Interviewer: What surface does this antibody Fv cover on its target, an antibiotic biosynthesis monooxygenase from Ignavibacteria?

Target: MNILRITALANPEKELELKQALKSALDKTSRFEGVKNCCCKSIFEENIFHVEQEWESSSSLQSYLNSKEFQFLIGAITVLGELIEQKIINATSVEEIQ

Starting Fv: VH: EVQLQESGPGLVKPSETLSLTCTVSGFSISNYIISWVRQPPGKGLEWLGVMSGFGFIDYNSVFKSRLTISKDNSKNQVSLKLSSVTAADTAVYYCARVNTQIRTPEYWGQGTLVTVSS VL: DIVLTQSPDSLAVSLGERATINCRASESLYRYGRLLLHWFQQKPGQPPKLLIYRASNRASGIPDRFSGSGSRTDFTLTISSLQAEDVAVYYCHQTLRSPRTFGGGTKVEIK

This is the structural model for those sequences.
Amino acid sequence: MNILRITALANPEKELELKQALKSALDKTSRFEGVKNCCCKSIFEENIFHVEQEWESSSSLQSYLNSKEFQFLIGAITVLGELIEQKIINATSVEEIQ
Amino acid sequence: EVQLQESGPGLVKPSETLSLTCTVSGFSISNYIISWVRQPPGKGLEWLGVMSGFGFIDYNSVFKSRLTISKDNSKNQVSLKLSSVTAADTAVYYCARVNTQIRTPEYWGQGTLVTVSS
Amino acid sequence: DIVLTQSPDSLAVSLGERATINCRASESLYRYGRLLLHWFQQKPGQPPKLLIYRASNRASGIPDRFSGSGSRTDFTLTISSLQAEDVAVYYCHQTLRSPRTFGGGTKVEIK
Repeated sequence: MNILRITALANPEKELELKQALKSALDKTSRFEGVKNCCCKSIFEENIFHVEQEWESSSSLQSYLNSKEFQFLIGAITVLGELIEQKIINATSVEEIQ
Repeated sequence: EVQLQESGPGLVKPSETLSLTCTVSGFSISNYIISWVRQPPGKGLEWLGVMSGFGFIDYNSVFKSRLTISKDNSKNQVSLKLSSVTAADTAVYYCARVNTQIRTPEYWGQGTLVTVSS
Repeated sequence: DIVLTQSPDSLAVSLGERATINCRASESLYRYGRLLLHWFQQKPGQPPKLLIYRASNRASGIPDRFSGSGSRTDFTLTISSLQAEDVAVYYCHQTLRSPRTFGGGTKVEIK
């Protein structure tokens, strides 16, 4: 399982605009071939956004990273805020705790 | 090779609109962030704003009421317009490509002098 | 707005001697493990050139004699052994908060 995780911090007075741009970016990503799940949430701070995307394969994620959809996402974050973290997590197994 | 080149009229009358174009080569503006920075003669650097290839913009609030940044992806150009100019707007105007990983301009154009004079 | 105050305004240093330039920010430039302060060199008639990013990282192609340090509000650019080609104006630049401001500059000359 390949997970792209991004943490973004909105510039002052840009929180709503960044939120709207991230919603649009999620919509664009949700149509991309090979994505399993996309979410964006802000749990404790209205100016901090966590984007998480699950990808079927490394090749589909790599295609996305070279896409205009990804450039839209990064453009929004770096103009309206700051990219704090971006990383790819390669999980070999996932187990539900029951 | 990454290159940026500013162009414009050189001389603008007070109260009119200053209009500049940044033409780039070696990369597509659709994939990068462009910053505008100016420098009055003998003075320091002033940040004007940034634009992404998809039209997200952040203006310096001091200039926001007079400043418009726009783009034309097909021509690989970013434009700057500053309305209601005065002599204080006389400066060398630079465009620069921002490195998004480090959040700072990395490649700069040569700059173009704009003089506001009657 | 974040004000960046550079000192001194000008500095005359003998060839091979150390030059030290200070930049003080009106608020902390520390955010999530990063110091969002950068240094630029501008030679006469040329555009600015990136020297140091994130307080202490040399940009590609920048000689080892250039180093940066600092914390939260107080930052220093050091040229350990001044060369003739280092005659320029040096600017600090912050990218934490809009507007992304520059310092007033420090002119470095040969004594």

Designer: The heavy chain covers a helical patch, largely Lys68 to Leu80, and the light chain reaches strands bearing Leu9, Glu82 and Ile84. Binder residues carry H: or L:, target residues have no prefix, and numbering is sequential along each chain. All structures, and all verdicts on binding, come from computation rather than measurement.

Interviewer: What does L:L36F do?

Designer: Predicted binding is essentially unchanged, so the parent sequence stays. The larger ring in CDR-L1 rests against Glu82, which leucine only grazes. Hydrogen bonds to Asn11 and Lys14 appear elsewhere, but L:Arg34 loses its salt bridge to Glu82, perhaps offsetting the gains.

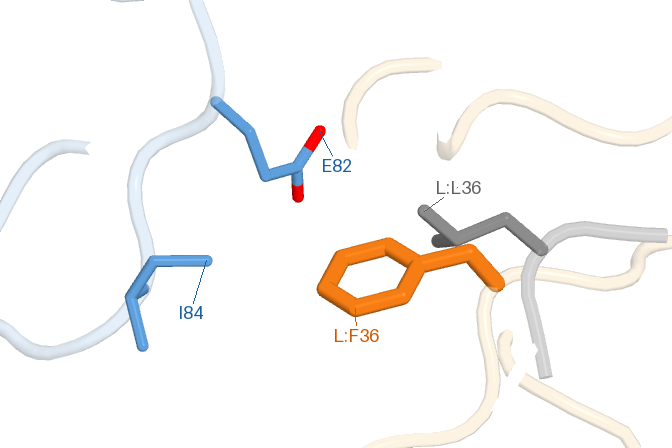
L:L36F beside Glu82 and Ile84, with the old side chain gray, the new one orange and target residues blue. Only one of the repeated predictions is pictured each time, with dashes for its possible hydrogen bonds; the text goes by what most predictions agree on, which may be fewer bonds.

Interviewer: And H:F54L, H:I57R, H:D58L and L:R34S together?

Designer: That mutant is a poorer predicted binder, with no reliable placement. In the parent sequence, H:Phe54 of CDR-H2 lies against Lys68, Gln71 and Phe72, while L:Arg34 pairs with Glu82 and hydrogen-bonds to the Leu83 and Ile84 backbone. Shorter side chains may forfeit these contacts; the other two positions hardly engage the target.

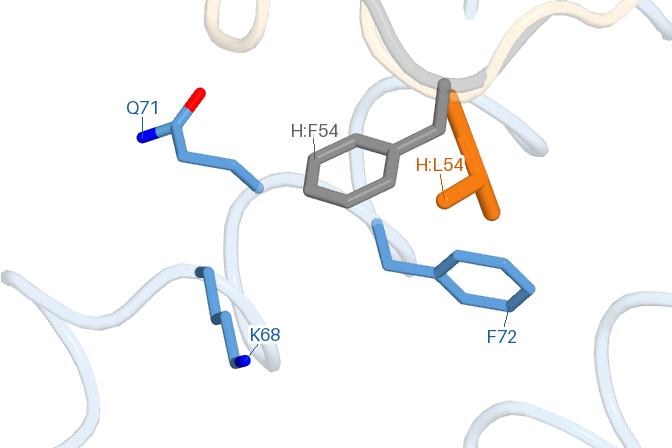
H:F54L near Lys68, Gln71 and Phe72, with the mutant overlaid on the parent pose.

Interviewer: How about H:I33T, H:F56P, H:I57N and L:R34S?

Designer: They are predicted to destabilize the complex, and the pose is uncertain. H:Ile33 in CDR-H1 normally meets Thr78 and Val79, and H:Phe56 covers Ala21, Phe72, Ala76, Val79 and Leu80. Threonine and proline offer less nonpolar surface, though no one mutation can be blamed.

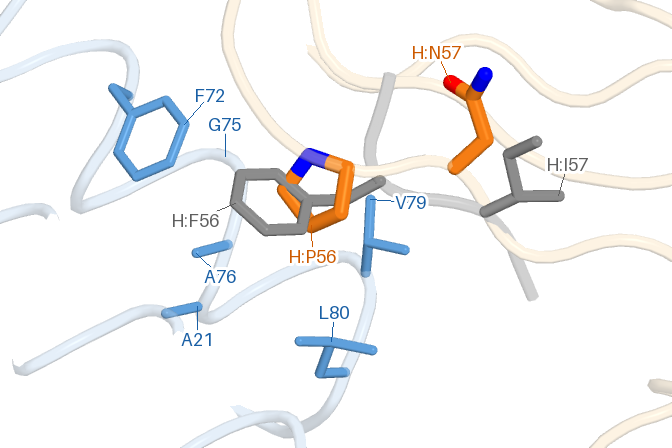
H:F56P and H:I57N near Ala21, Phe72, Ala76, Val79 and Leu80.

Interviewer: What about H:I33M, H:F54E, H:F56Y and H:D58E?

Designer: This is a poorer predicted binder, without a dependable pose. A charge replaces one CDR-H2 ring and a hydroxyl joins the other. Either could be costly to bury against hydrophobic residues such as Phe72.

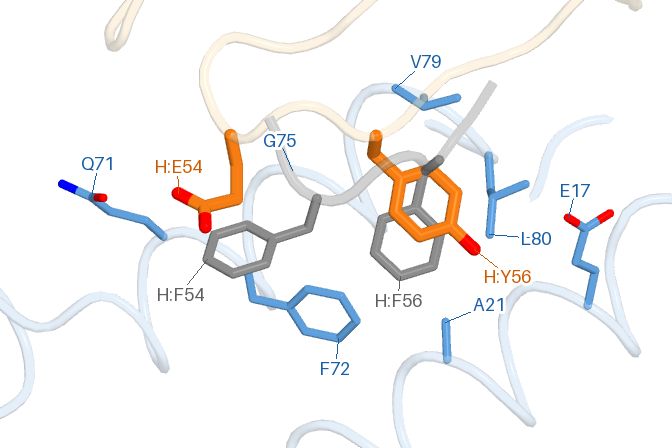
H:F56Y and H:F54E near Gln71, Phe72, Val79 and Leu80.

Interviewer: Suppose we pair H:R103Y with L:R100D?

Designer: The pair is predicted to destabilize the complex, leaving its arrangement unclear. H:Arg103 in CDR-H3 hydrogen-bonds to the Gly81 backbone and touches Glu82, while L:Arg100 in CDR-L3 skims Thr78 and Val79. Removing two positive charges and adding a negative one may be unfavorable near Glu82.

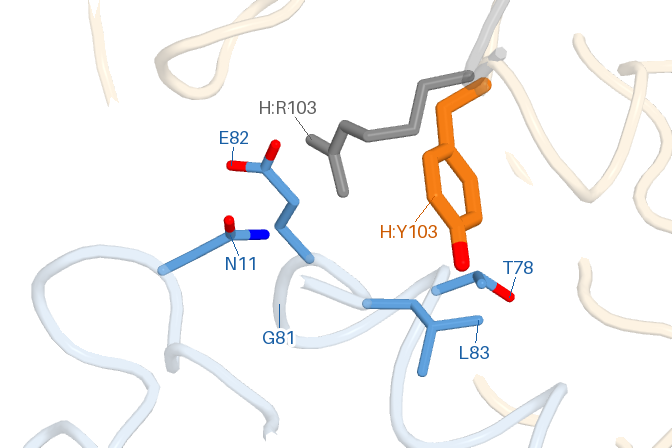
H:R103Y near Thr78, Gly81 and Glu82, with the mutant overlaid on the parent pose.

Interviewer: What does H:F56M do alone?

Designer: It makes a poorer predicted binder that cannot be placed with confidence. Methionine is hydrophobic too, so the patch from Ala21 to Val79 and Leu80 probably needs phenylalanine's broad, rigid shape.

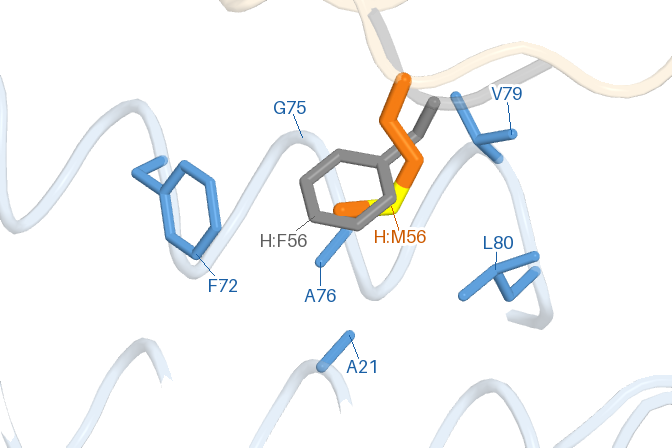
H:F56M beside Ala21, Phe72, Ala76, Val79 and Leu80.

Interviewer: And H:I57T with L:R34Y?

Designer: Destabilization is predicted, with no trustworthy pose. H:Ile57 only brushes Val79, whereas L:Arg34 has a salt bridge that tyrosine cannot form. That makes L:R34Y the likelier cause, though it is not isolated.

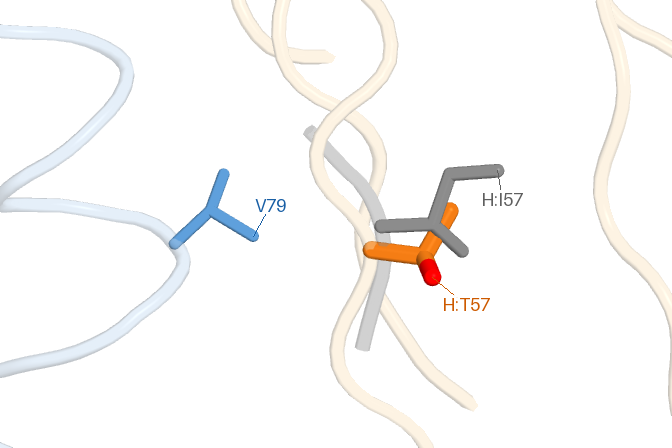
H:I57T beside Val79.

Interviewer: What happens with H:R103N?

Designer: It is predicted to stabilize the complex and becomes the parent sequence. Asparagine keeps arginine's hydrogen bond to the Gly81 backbone and adds bonds to the Thr78 backbone and Glu82. A compact amide seems to suit the end of this helix. H:Thr100 also gains Ile74, although H:Ile33 loses Val79 and L:Arg34 loses its salt bridge.

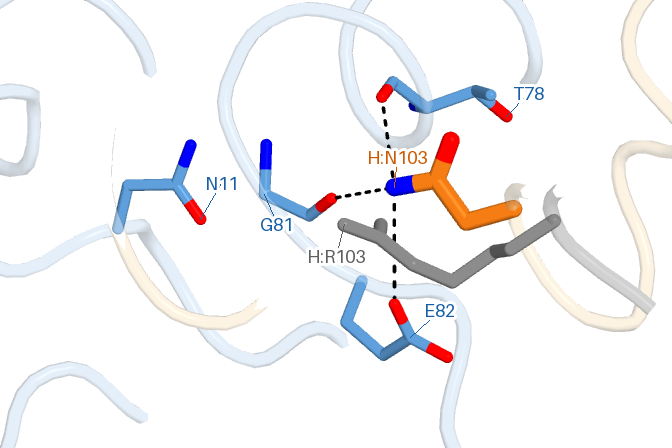
H:R103N among Asn11, Thr78, Gly81 and Glu82.

Interviewer: How do L:R34K and L:L36I fare?

Designer: The mutant is a better predicted binder, and both mutations carry forward. Lysine stays against Ile84 but drops arginine's hydrogen bond to its backbone, while isoleucine keeps leucine's contact with Glu82. The benefit may lie in CDR-L3, where the backbones of L:Thr95 and L:Leu96 now hydrogen-bond to Asn11.

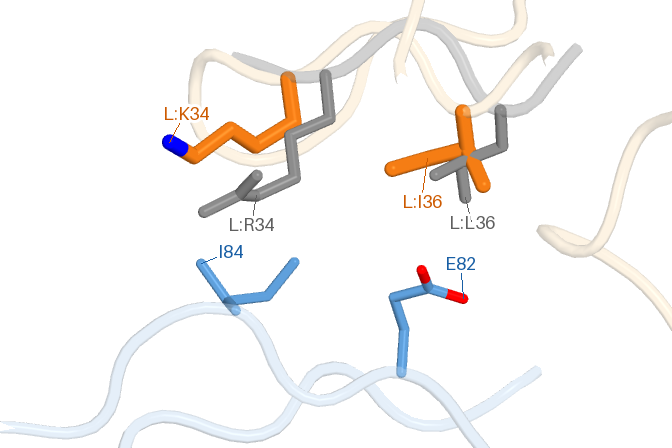
L:R34K and L:L36I beside Glu82 and Ile84.

Interviewer: What about H:S52K and H:D58L?

Designer: They are predicted to destabilize the complex severely, and no clear pose emerges. H:Ser52 sits against Gly75, where lysine probably lacks room. H:Asp58 forms a salt bridge with Lys14 in this parent sequence, which leucine cannot replace.

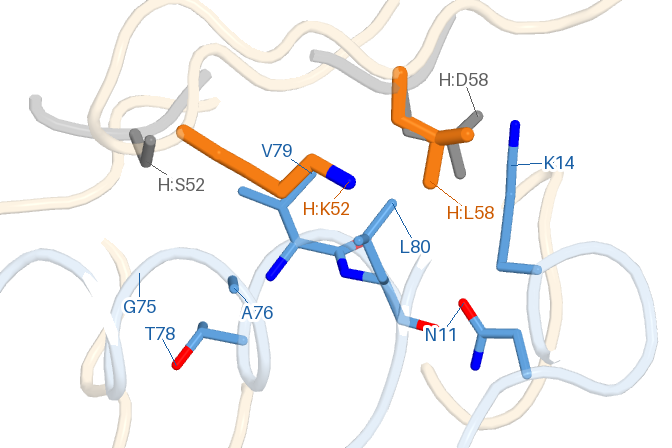
H:S52K and H:D58L near Lys14, Gly75 and Val79, with the mutant overlaid on the parent pose.

Interviewer: And H:N31D, H:F54Y, H:T100I and L:K34Y?

Designer: The result is a poorer predicted binder with a shifted pose. H:Asp31 in CDR-H1 gains a salt bridge to Lys68, but H:Tyr54 loses Lys68 and Gln71, H:Ile100 loses Thr78, and L:Tyr34 loses Ile84. The Gly75 contact and Lys14 salt bridge also disappear. Those losses apparently outweigh the gains.

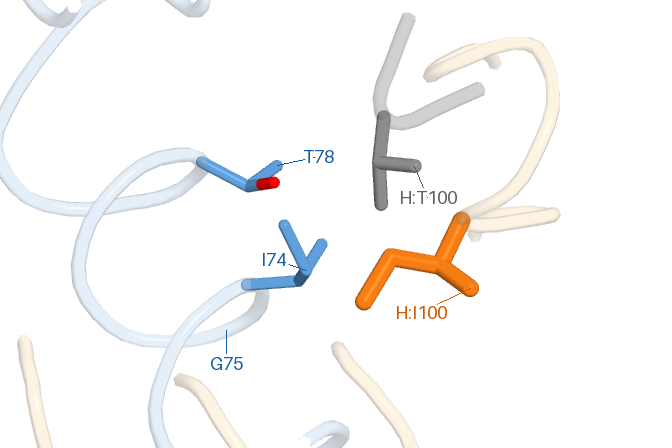
H:T100I beside Ile74, Gly75 and Thr78.

Interviewer: What comes of H:I33Q with H:S52D?

Designer: A much poorer predicted binder. Glutamine hydrogen-bonds to Thr78 and both new residues touch Val79, but both leave Gly75. Contacts with Lys14, Ile74 and Glu82 are lost elsewhere. Larger polar groups may keep the binder from settling closely against the helix.

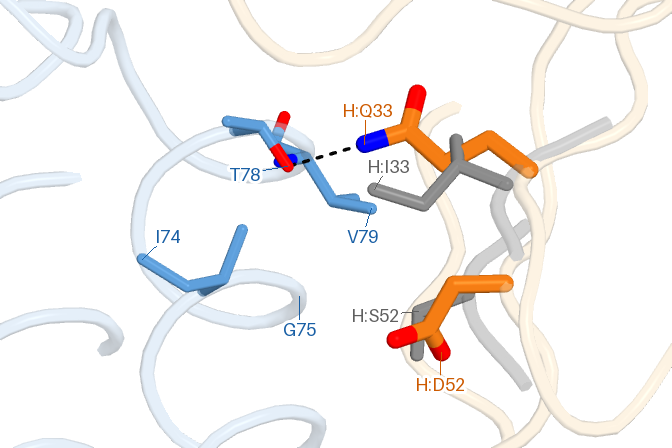
H:I33Q and H:S52D near Ile74, Gly75, Thr78 and Val79.

Interviewer: How about H:N31D, H:N103D, L:Y32N and L:R100H?

Designer: Strong destabilization is predicted, and the pose moves. H:Asp103 loses asparagine's hydrogen bonds, plausibly because a carboxylate cannot donate them and repels Glu82. L:His100 loses arginine's bonds to the Thr78 and Val79 backbone. In CDR-L1, L:Asn32 trades tyrosine's broad contact, including Ile48 and Ile84, for Glu85. H:Asp31 forms no salt bridge here.

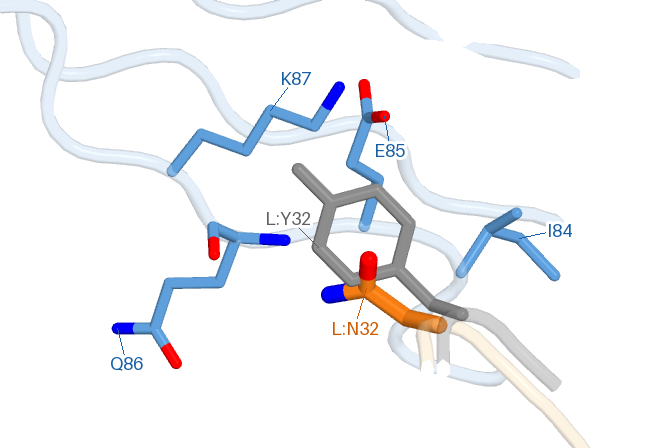
L:Y32N near Ile84, Glu85, Gln86 and Lys87, with the parent overlaid on the new pose.

Interviewer: And H:I33V, H:Q101T, L:Y32L and L:L96I?

Designer: This mutant is a better predicted binder and becomes the parent sequence. H:Val33 keeps Thr78 and exchanges Gly75 for Val79, while H:Thr101 stays peripheral. L:Leu32 retains Ile48 and Ile84 but gives up Thr7, Glu45 and His50. L:Ile96 loses Leu9 yet keeps its backbone bond to Asn11, and H:Asn31 settles against Gln71. The contacts don't clearly explain the gain.

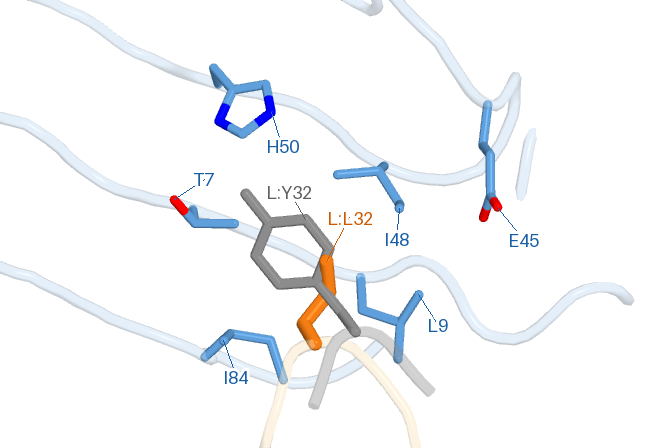
L:Y32L among Thr7, Leu9, Glu45, Ile48, His50 and Ile84.

Interviewer: What does H:N31T do?

Designer: Predicted stability is about the same, so asparagine stays. Either small polar side chain can rest against Gln71, though with threonine H:Val33 loses Val79.

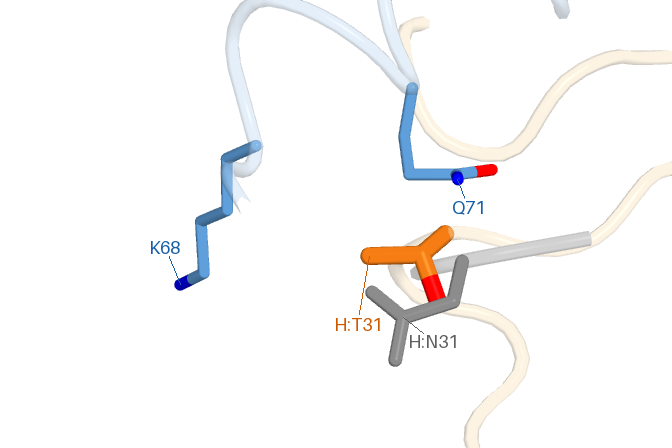
H:N31T beside Lys68 and Gln71.

Interviewer: Which design comes out best overall?

Designer: The one carrying H:I33V, H:Q101T, H:R103N, L:Y32L, L:R34K, L:L36I and L:L96I. It is a far better predicted binder than the starting Fv, with a confidently modelled interface.

Final Fv: VH: EVQLQESGPGLVKPSETLSLTCTVSGFSISNYVISWVRQPPGKGLEWLGVMSGFGFIDYNSVFKSRLTISKDNSKNQVSLKLSSVTAADTAVYYCARVNTTINTPEYWGQGTLVTVSS VL: DIVLTQSPDSLAVSLGERATINCRASESLYRLGKLILHWFQQKPGQPPKLLIYRASNRASGIPDRFSGSGSRTDFTLTISSLQAEDVAVYYCHQTIRSPRTFGGGTKVEIK

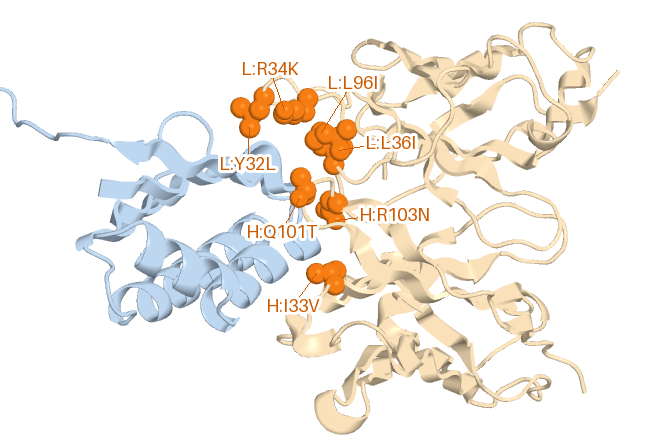
The final complex, with the target pale blue, the binder pale orange and changed side chains as orange spheres.

Interviewer: So what does this target want from a binder?

Designer: The predictions favor H:Phe56 on the hydrophobic patch around Phe72 and Val79, and H:Asn103 bonding to Thr78, Gly81 and Glu82. Single mutations support both choices.

Combined mutations suggest keeping H:Phe54 by Phe72, little H:Ser52 against Gly75, compact nonpolar H:Val33 by Thr78 and Val79, and acidic H:Asp58 opposite Lys14. In the light chain, the favored design has hydrophobic L:Leu32 against Ile48 and Ile84, L:Lys34 along Ile84, L:Arg100 bonding to the Thr78 and Val79 backbone, and the CDR-L3 backbone bonding to Asn11.

The predictions disfavor replacing H:Phe56, even with methionine. Less certainly, they argue against bulk or charge near Gly75, acids at H:103 or L:100, and serine or tyrosine at L:34.